Reworking a minibinder against ribonuclease VapC

The starting design was an 88-residue minibinder that rested two helices against a mostly helical surface of ribonuclease VapC from Methylocystis. All structures and mutation effects described here were predicted by computer, and none was measured.

Target sequence: MRYMLDTNICAAVIKRREKRVLGRFDAEAGRMCVSTITLSEILFGAEKKASPALDAAVRDLAACIGVVAYDEAAASHYGQLRAELERLGATLGANDLFIAAHARSLGLILVTDDAAFERVPGLRVENWLRE

Starting design: DNEYDELDDMLMRNLFKSADITVKEGERKDGKITLTANGTAVLPSGQVVTASGVMEVIDDPANTKEMMKVHRSETFRALKRAKDKAEQ

A model of the two together, with the target as the first chain:
């Protein structure tokens, strides 16, 4: 396990419109996971559209890659990270902070298109939409 | 919205060396139609796994089209469960 995908990257995989993301997804088979925080966000998106086909696609993606529960280790990193970011005068969205803490607690590379994550101390970040 | 309408061959390639899933319309009865799915996949090990299922849905063209996609997706996940069992 090496990569944690954020919500936007998962959406890009489901939509199948981003060649770079799809190429990396194929290349990194067996090395990817999502946080239960991210799963919550994409399931919410499916509920908003009231689409059984979209719900099925989300569940297929989750079955294809690993789903990792947000646990006590992630919570410890969240407390540390939130205090660190406040000291640095930096901010992250609420769910983004949970996801960053989760990826950091597992030593995983966070895959995201949001440059805000680059401010997270001790977190490796890759953007599969651009290079 | 049509971007989410079907199971992506990409997801199947991520898990399987090869895979084939078919969903067919069957018997119509009492305003319902049967959907039968059959899936076969070859694992990276060379081992073959299969899955099948039957779903009964309201016999309405738009609903039937939507549920064909759902049933295909359920069969994909059943193949994944068979893969996990085979690799234990």
């Amino acid at each position: 396990m090496r990569y944690m995908l954020d919500t936007n990257i998962c959406a890009a995989v489901i939509k199948r419109r981003e060649k770079r993301v799809l190429g990396r997804f194929d290349a990194e088979a067996g090395r990817m996971c999502v946080s239960t925080i991210t799963l919550s966000e994409i399931l919410f998106g499916a509920e908003k559209k009231a689409s059984p086909a979209l719900d099925a696609a989300v569940r297929d993606l989750a079955a294809c890659i690993g789903v990792v529960a947000y646990d006590e280790a992630a919570a410890s990193h969240y407390g540390q990270l939130r205090a660190e970011l406040e000291r640095l005068g930096a901010t992250l969205g609420a769910n983004d902070l949970f996801i960053a803490a989760h990826a950091r607690s597992l030593g995983l590379i966070l895959v995201t298109d949001d440059a805000a994550f680059e401010r997270v101390p001790g977190l490796r970040v890759e953007n599969w939409l651009r290079e | 919205d049509n971007e989410y309408d079907e199971l992506d061959d990409m997801l199947m390639r991520n898990l399987f060396k090869s895979a084939d899933i078919t969903v067919k319309e069957g018997e119509r009865k009492d305003g319902k139609i049967t959907l039968t799915a059959n899936g076969t996949a070859v694992l990276p090990s060379g081992q073959v796994v299969t899955a099948s299922g039957v779903m009964e849905v309201i016999d309405d063209p738009a609903n039937t089209k939507e549920m064909m996609k759902v049933h295909r997706s359920e069969t994909f996940r059943a193949l994944k469960r068979a893969k996990d069992k085979a690799e234990q």

On the binder's first helix, Met10, Leu11, Asn14 and Leu15 covered a largely hydrophobic patch around target Phe25 and Cys64, while binder Glu3 and Glu6 lay by target Arg16. On the second helix, Glu66 and Val70 touched target Pro52, and binder Ser73, Phe76 and Arg77 gathered around target Asp60. Each mutant was made from, and compared with, the best binder so far, called the working design.

1. Glu66 to Gln with Arg77 to Ala was a predicted loss for binding. Gln66 still touched target Pro52 but dropped a hydrogen bond to target Ala53. Ala77 gave up arginine's links to target Ala56, Arg59 and Asp60. Either mutation could have been responsible.

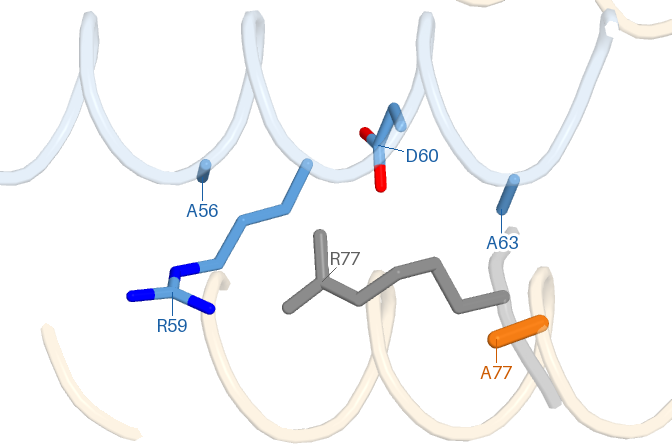
Arg77 to Ala, with the old side chain gray, the new one orange, and target Ala56, Arg59, Asp60 and Ala63 blue. Throughout, dashed lines are the polar contacts of just the one model drawn; the text follows the consensus of the predictions, so the two can differ.

2. Binding-wise, the Phe76 to Pro mutant was predicted to be severely impaired. Phe76 had rested against target Asp60, and the mutant could not be placed reliably. Proline lacks the backbone hydrogen that a helix uses for bonding, so it probably distorted the second helix.

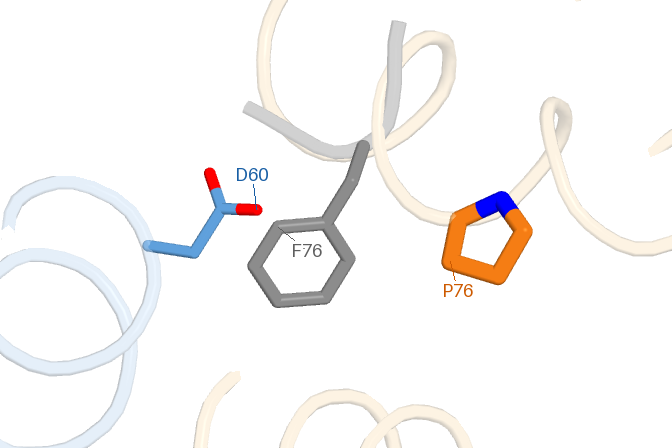
Phe76 to Pro beside target Asp60.

3. Modelling said that Glu3 to Asp with Asn14 to Gln strengthened the interface. Gln14 kept the hydrogen bond to the backbone of target Phe25 and the packing against target Phe25, Ala29 and Cys64. Asp3 only grazed target Arg16, while binder Glu6 gained a salt bridge to it. That pairing may have helped, though neither mutation could be credited alone. Both entered the working design.

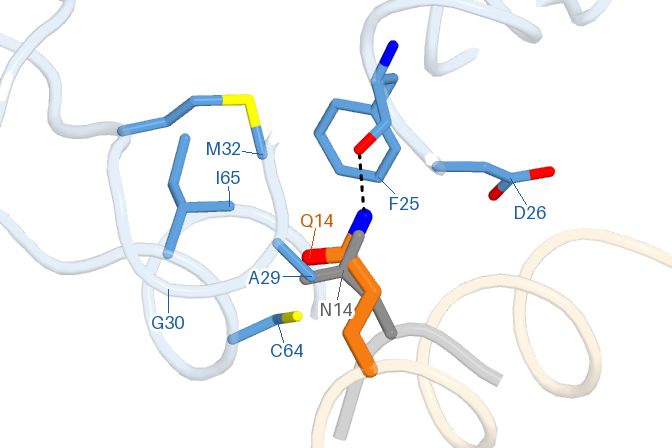
Asn14 to Gln near target Phe25, Ala29 and Cys64.

4. The binder carrying Gln14 to Arg and Phe76 to Met fell far below the working design in predicted binding. No dependable complex emerged. Arginine may have been too long and charged for the site by target Phe25, but the aromatic ring against target Asp60 had gone too.

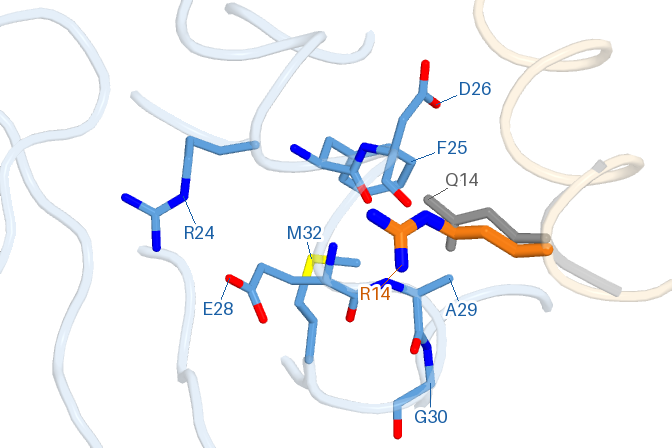
Gln14 to Arg, overlaid on the earlier design's pose, near target Phe25, Asp26 and Ala29.

5. Gln14 to Leu with Lys80 to Trp was a large loss for computed binding, and the binder's position became uncertain. Leucine could not reproduce the amide's hydrogen bond to target Phe25, and tryptophan added bulk where lysine had only brushed target Ala63. Either might have done the damage.

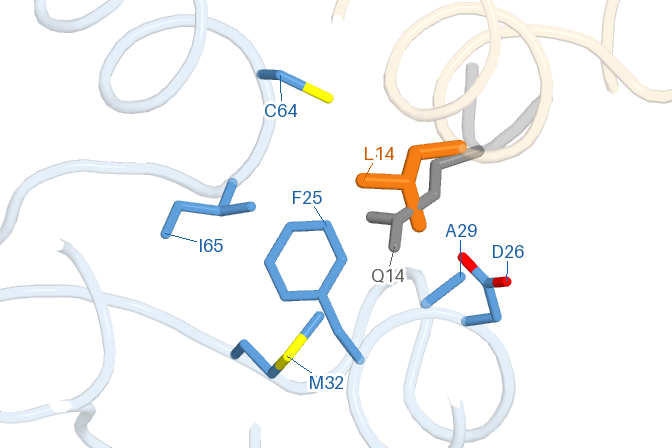
Gln14 to Leu near target Phe25, Ala29 and Cys64.

6. In predicted binding, the mutant with Leu11 to Ala and Ser73 to Asp was badly impaired, with no trustworthy placement. Leu11 had nestled among target Phe25, Asp60, Leu61 and Cys64, where alanine would probably leave a cavity. Ser73 had hydrogen-bonded to target Asp60, which an aspartate would be expected to repel.

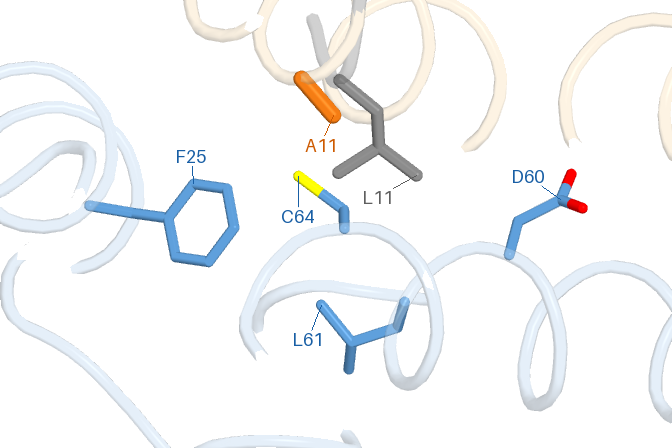
Leu11 to Ala, overlaid on the earlier design's pose, among target Phe25, Asp60, Leu61 and Cys64.

7. The model indicated that Val70 to Ala weakened the interface. Alanine no longer reached target Pro52, and binder Ser73 lost its hydrogen bond to the backbone of target Ala56. Removing nonpolar contact with the proline, with nothing to replace it, was a plausible cause.

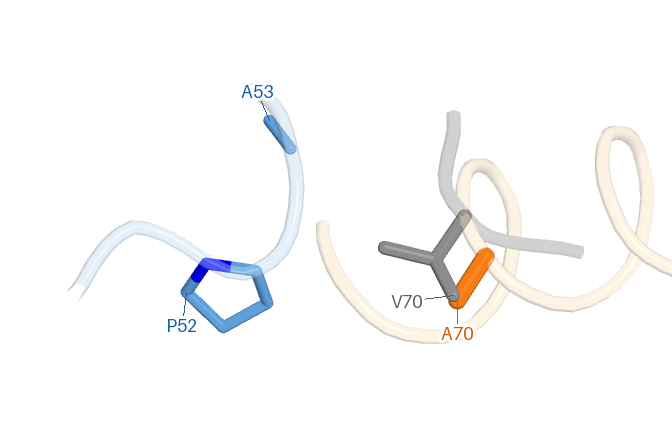
Val70 to Ala beside target Pro52 and Ala53.

8. Carrying Asp8 to Gln, the binder outperformed the working design in predicted binding. Asp8 had held a negative charge close to target Asp60, whereas neutral glutamine hydrogen-bonded to it, probably turning repulsion into attraction. Binder Leu7 also gained contact with target Val13, although binder Ser73 lost its hydrogen bond to target Ala56. Gln8 was carried forward.

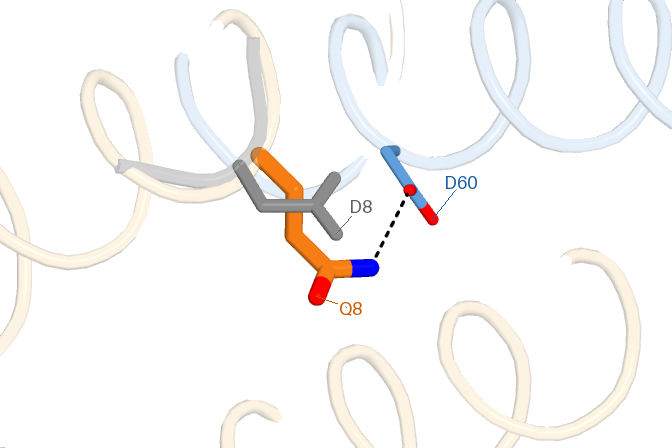
Asp8 to Gln beside target Asp60.

9. Leu11 to Ile with Leu15 to Arg was a heavy predicted loss for binding, leaving no credible arrangement of the two proteins. Isoleucine branches closer to the backbone and may have fitted poorly by target Phe25 and Leu61. Arginine brought a charge to what had been a nonpolar contact with target Cys64.

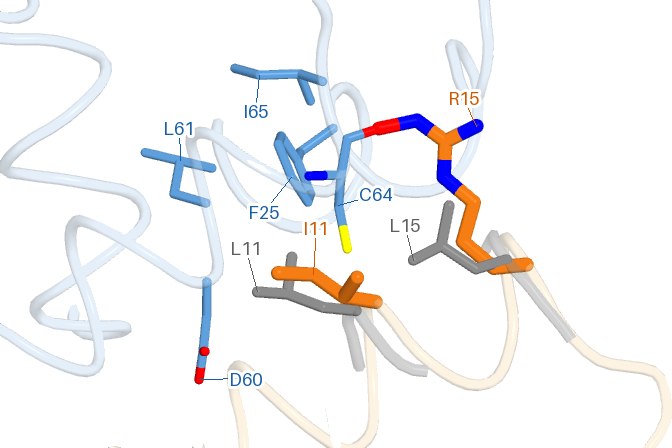
Leu11 to Ile and Leu15 to Arg near target Phe25, Leu61 and Cys64.

10. For binding, the mutant with Leu7 to Glu and Glu66 to Met was computed to be much worse, and it did not dock convincingly. Leu7 had lain against target Val13, Ile14 and Ala57, a hydrophobic setting likely to disfavor a carboxylate. Replacing Glu66, which contacted target Pro52 and Ala53, may have contributed.

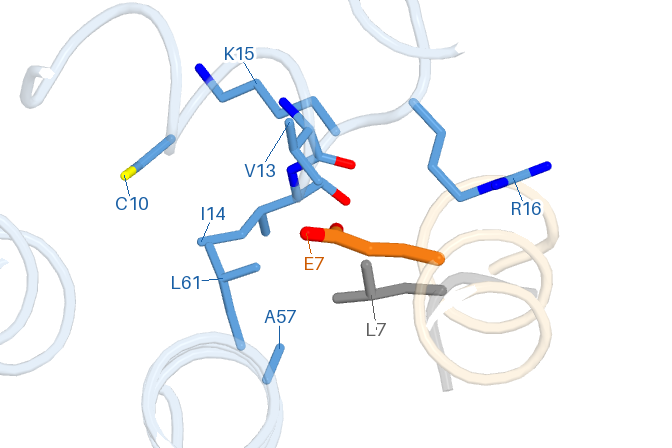
Leu7 to Glu, overlaid on the earlier design's pose, near target Val13, Ile14 and Ala57.

11. According to the model, Lys69 to Met with Val70 to Glu strengthened the interface. Lys69 had made no lasting contact, but methionine settled against target Pro52 and Ala53, plausibly more than replacing the proline contact lost at position 70. Elsewhere, binder Asp3 gained a salt bridge and a backbone hydrogen bond to target Arg16, and binder Tyr4 shifted from target Ile14, Ala53 and Leu54 toward Ala56. Both mutations joined the working design.

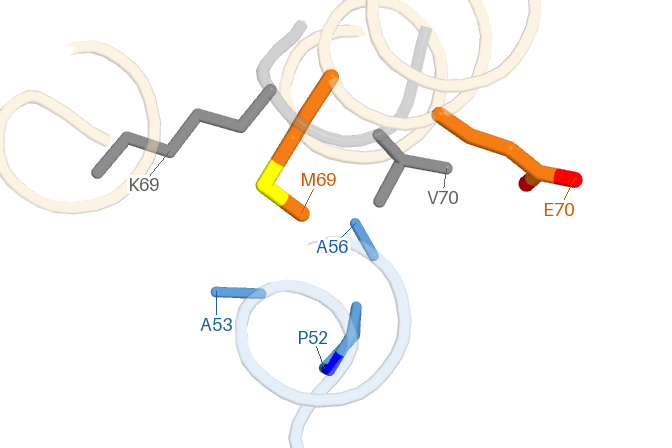
Lys69 to Met and Val70 to Glu near target Pro52, Ala53 and Ala56.

12. With Gln8 to Ile and Leu15 to Phe, the binder greatly underperformed the working design in modelled binding. Its placement was unresolved. Isoleucine could not supply the hydrogen bond to target Asp60, and phenylalanine may have crowded target Cys64.

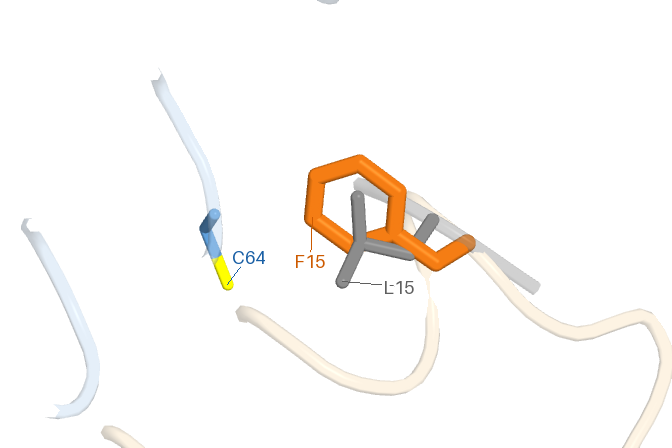
Leu15 to Phe beside target Cys64.

13. Asp3 to Glu with Arg77 to Ile was predicted to be about binding-neutral, and the working design stayed as it was. These positions lost their salt bridges to target Arg16 and Asp60, while Ile77 still leaned on target Arg59 and binder Met69 gained contact with target Ala56. The two bridges therefore seemed dispensable, or were offset by packing.

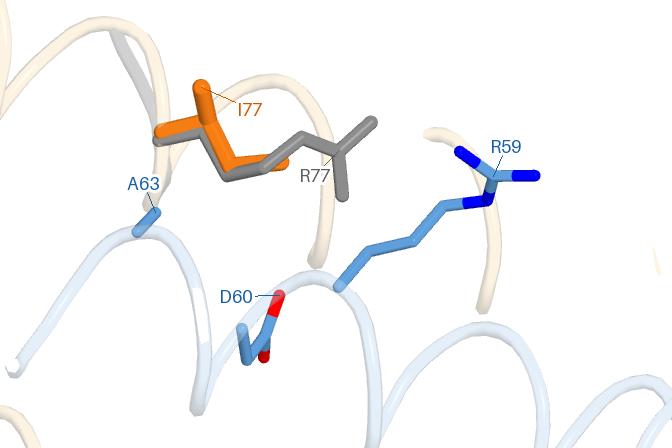
Arg77 to Ile near target Arg59, Asp60 and Ala63.

14. Binding-wise, the mutant with Met69 to Phe and Ser73 to Gln was strongly impaired in the prediction. Neither larger side chain held a consistent contact, whereas the old pair had covered target Pro52, Ala53, Ala56 and Asp60. Binder Tyr4 and Gln8 also lost contacts with target Asp60, suggesting that the disturbance spread to the first helix.

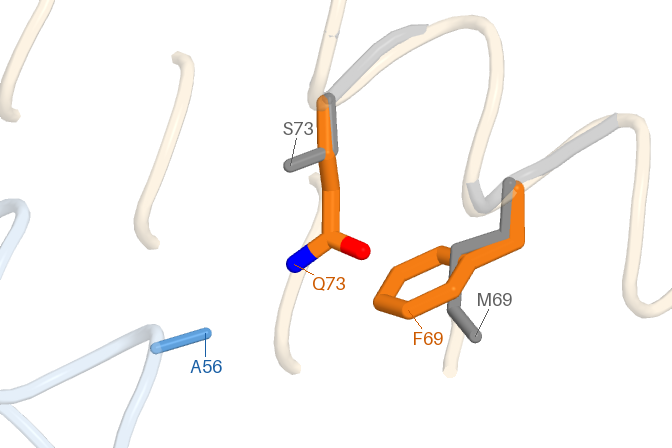
Met69 to Phe and Ser73 to Gln near target Ala56, with the old binder overlaid on the new pose.

15. Modelling said that Ser73 to Tyr sharply weakened the interface, with no reliable bound structure. Serine had fitted against target Ala56 while hydrogen-bonding to target Asp60. This single mutation suggested that the spot had too little room for an aromatic ring.

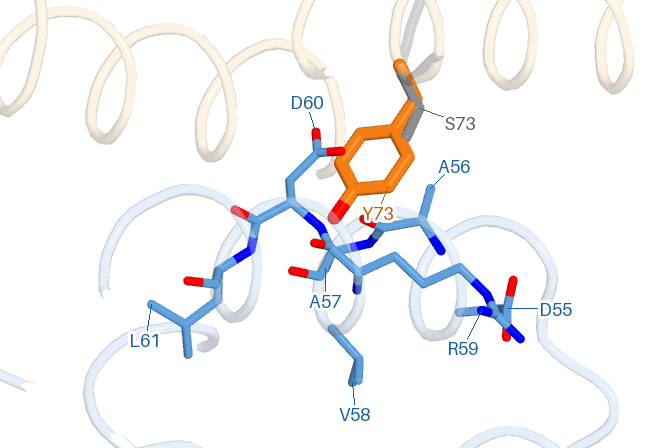
Ser73 to Tyr, overlaid on the earlier design's pose, near target Ala56, Arg59 and Asp60.

16. The binder bearing Glu6 to Trp and Lys80 to Leu trailed the working design by a wide margin in predicted binding. Trp6 spread over target Val13 through Arg16 and Leu22, and Leu80 kept the contact with target Ala63. However, target Arg16 lost its salt bridges to both binder Glu6 and Asp3. The added packing apparently did not compensate.

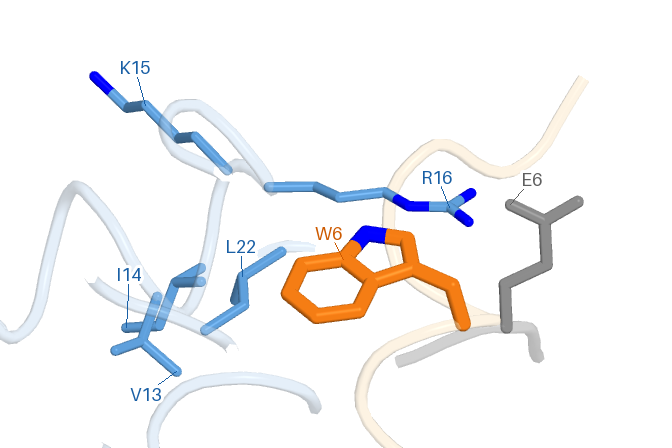
Glu6 to Trp near target Val13, Ile14, Lys15, Arg16 and Leu22.

17. Met69 to Ala was a large predicted loss for binding. Alanine fell short of target Pro52 and Ala53, and binder Tyr4 and Met10 lost packing against target Asp60 and Arg16, respectively. Because it came alone, this mutation supported the idea that methionine drove the gain in mutant 11.

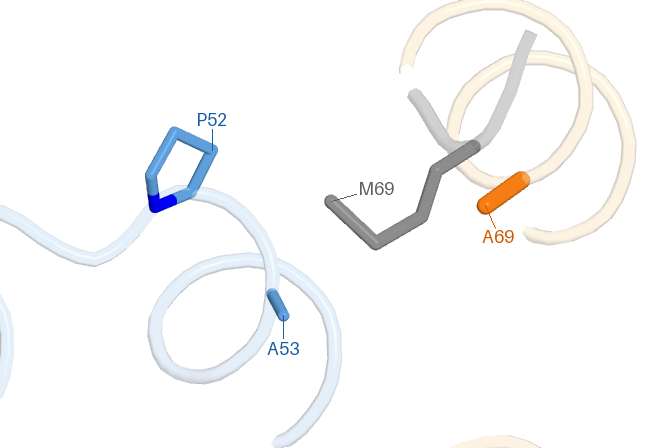
Met69 to Ala beside target Pro52 and Ala53.

18. In computed binding, the mutant with Glu6 to Lys and Lys80 to Trp was severely impaired. Lys6 put a positive charge next to target Arg16 in place of a salt bridge, and binder Leu7 lost contact with target Ile14 and Arg16. Trp80 reached beyond target Ala63 to Asp60 and Cys64. Repulsion was a likely cause, although Trp80, also present in mutant 5, could have contributed.

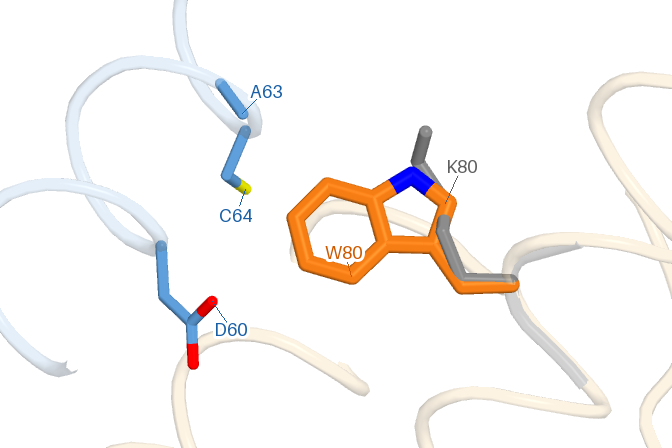
Lys80 to Trp near target Asp60, Ala63 and Cys64, with the old binder overlaid on the new pose.

The best design was mutant 11, which had a confidently modelled interface and far better predicted binding than the start. It carried Glu3 to Asp, Asp8 to Gln, Asn14 to Gln, Lys69 to Met and Val70 to Glu.

Final design: DNDYDELQDMLMRQLFKSADITVKEGERKDGKITLTANGTAVLPSGQVVTASGVMEVIDDPANTKEMMMEHRSETFRALKRAKDKAEQ

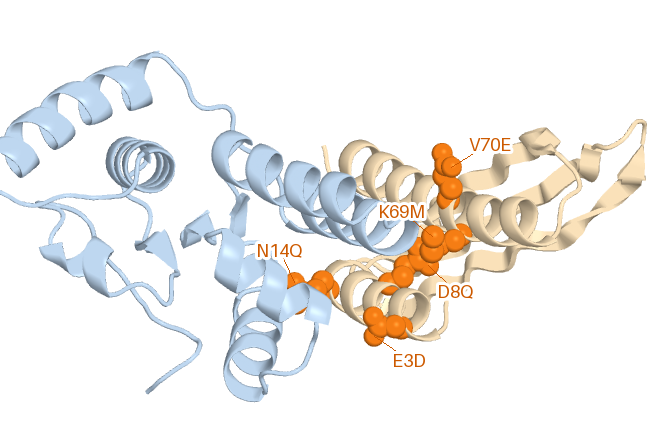
The final complex, with the target pale blue, the binder pale orange and the side chains that differ from the start as orange spheres.

On the binder's first helix, the predictions favored leucines at positions 7, 11 and 15 against the hydrophobic surface formed by target Ile14, Phe25, Leu61 and Cys64. Around them, they favored an amide at binder position 14 for the backbone of target Phe25, and an acid at position 6 for target Arg16. These preferences came from paired mutations, so each remained tentative.

Single mutations gave firmer support for a neutral hydrogen-bond donor at binder position 8 and a small polar residue at 73, both facing target Asp60, and for a long, flexible nonpolar side chain at 69 over target Pro52 and Ala53. The predictions argued against like charges beside target Asp60 or Arg16, charges in the hydrophobic patch, bulk at binder position 73, and proline within the second helix.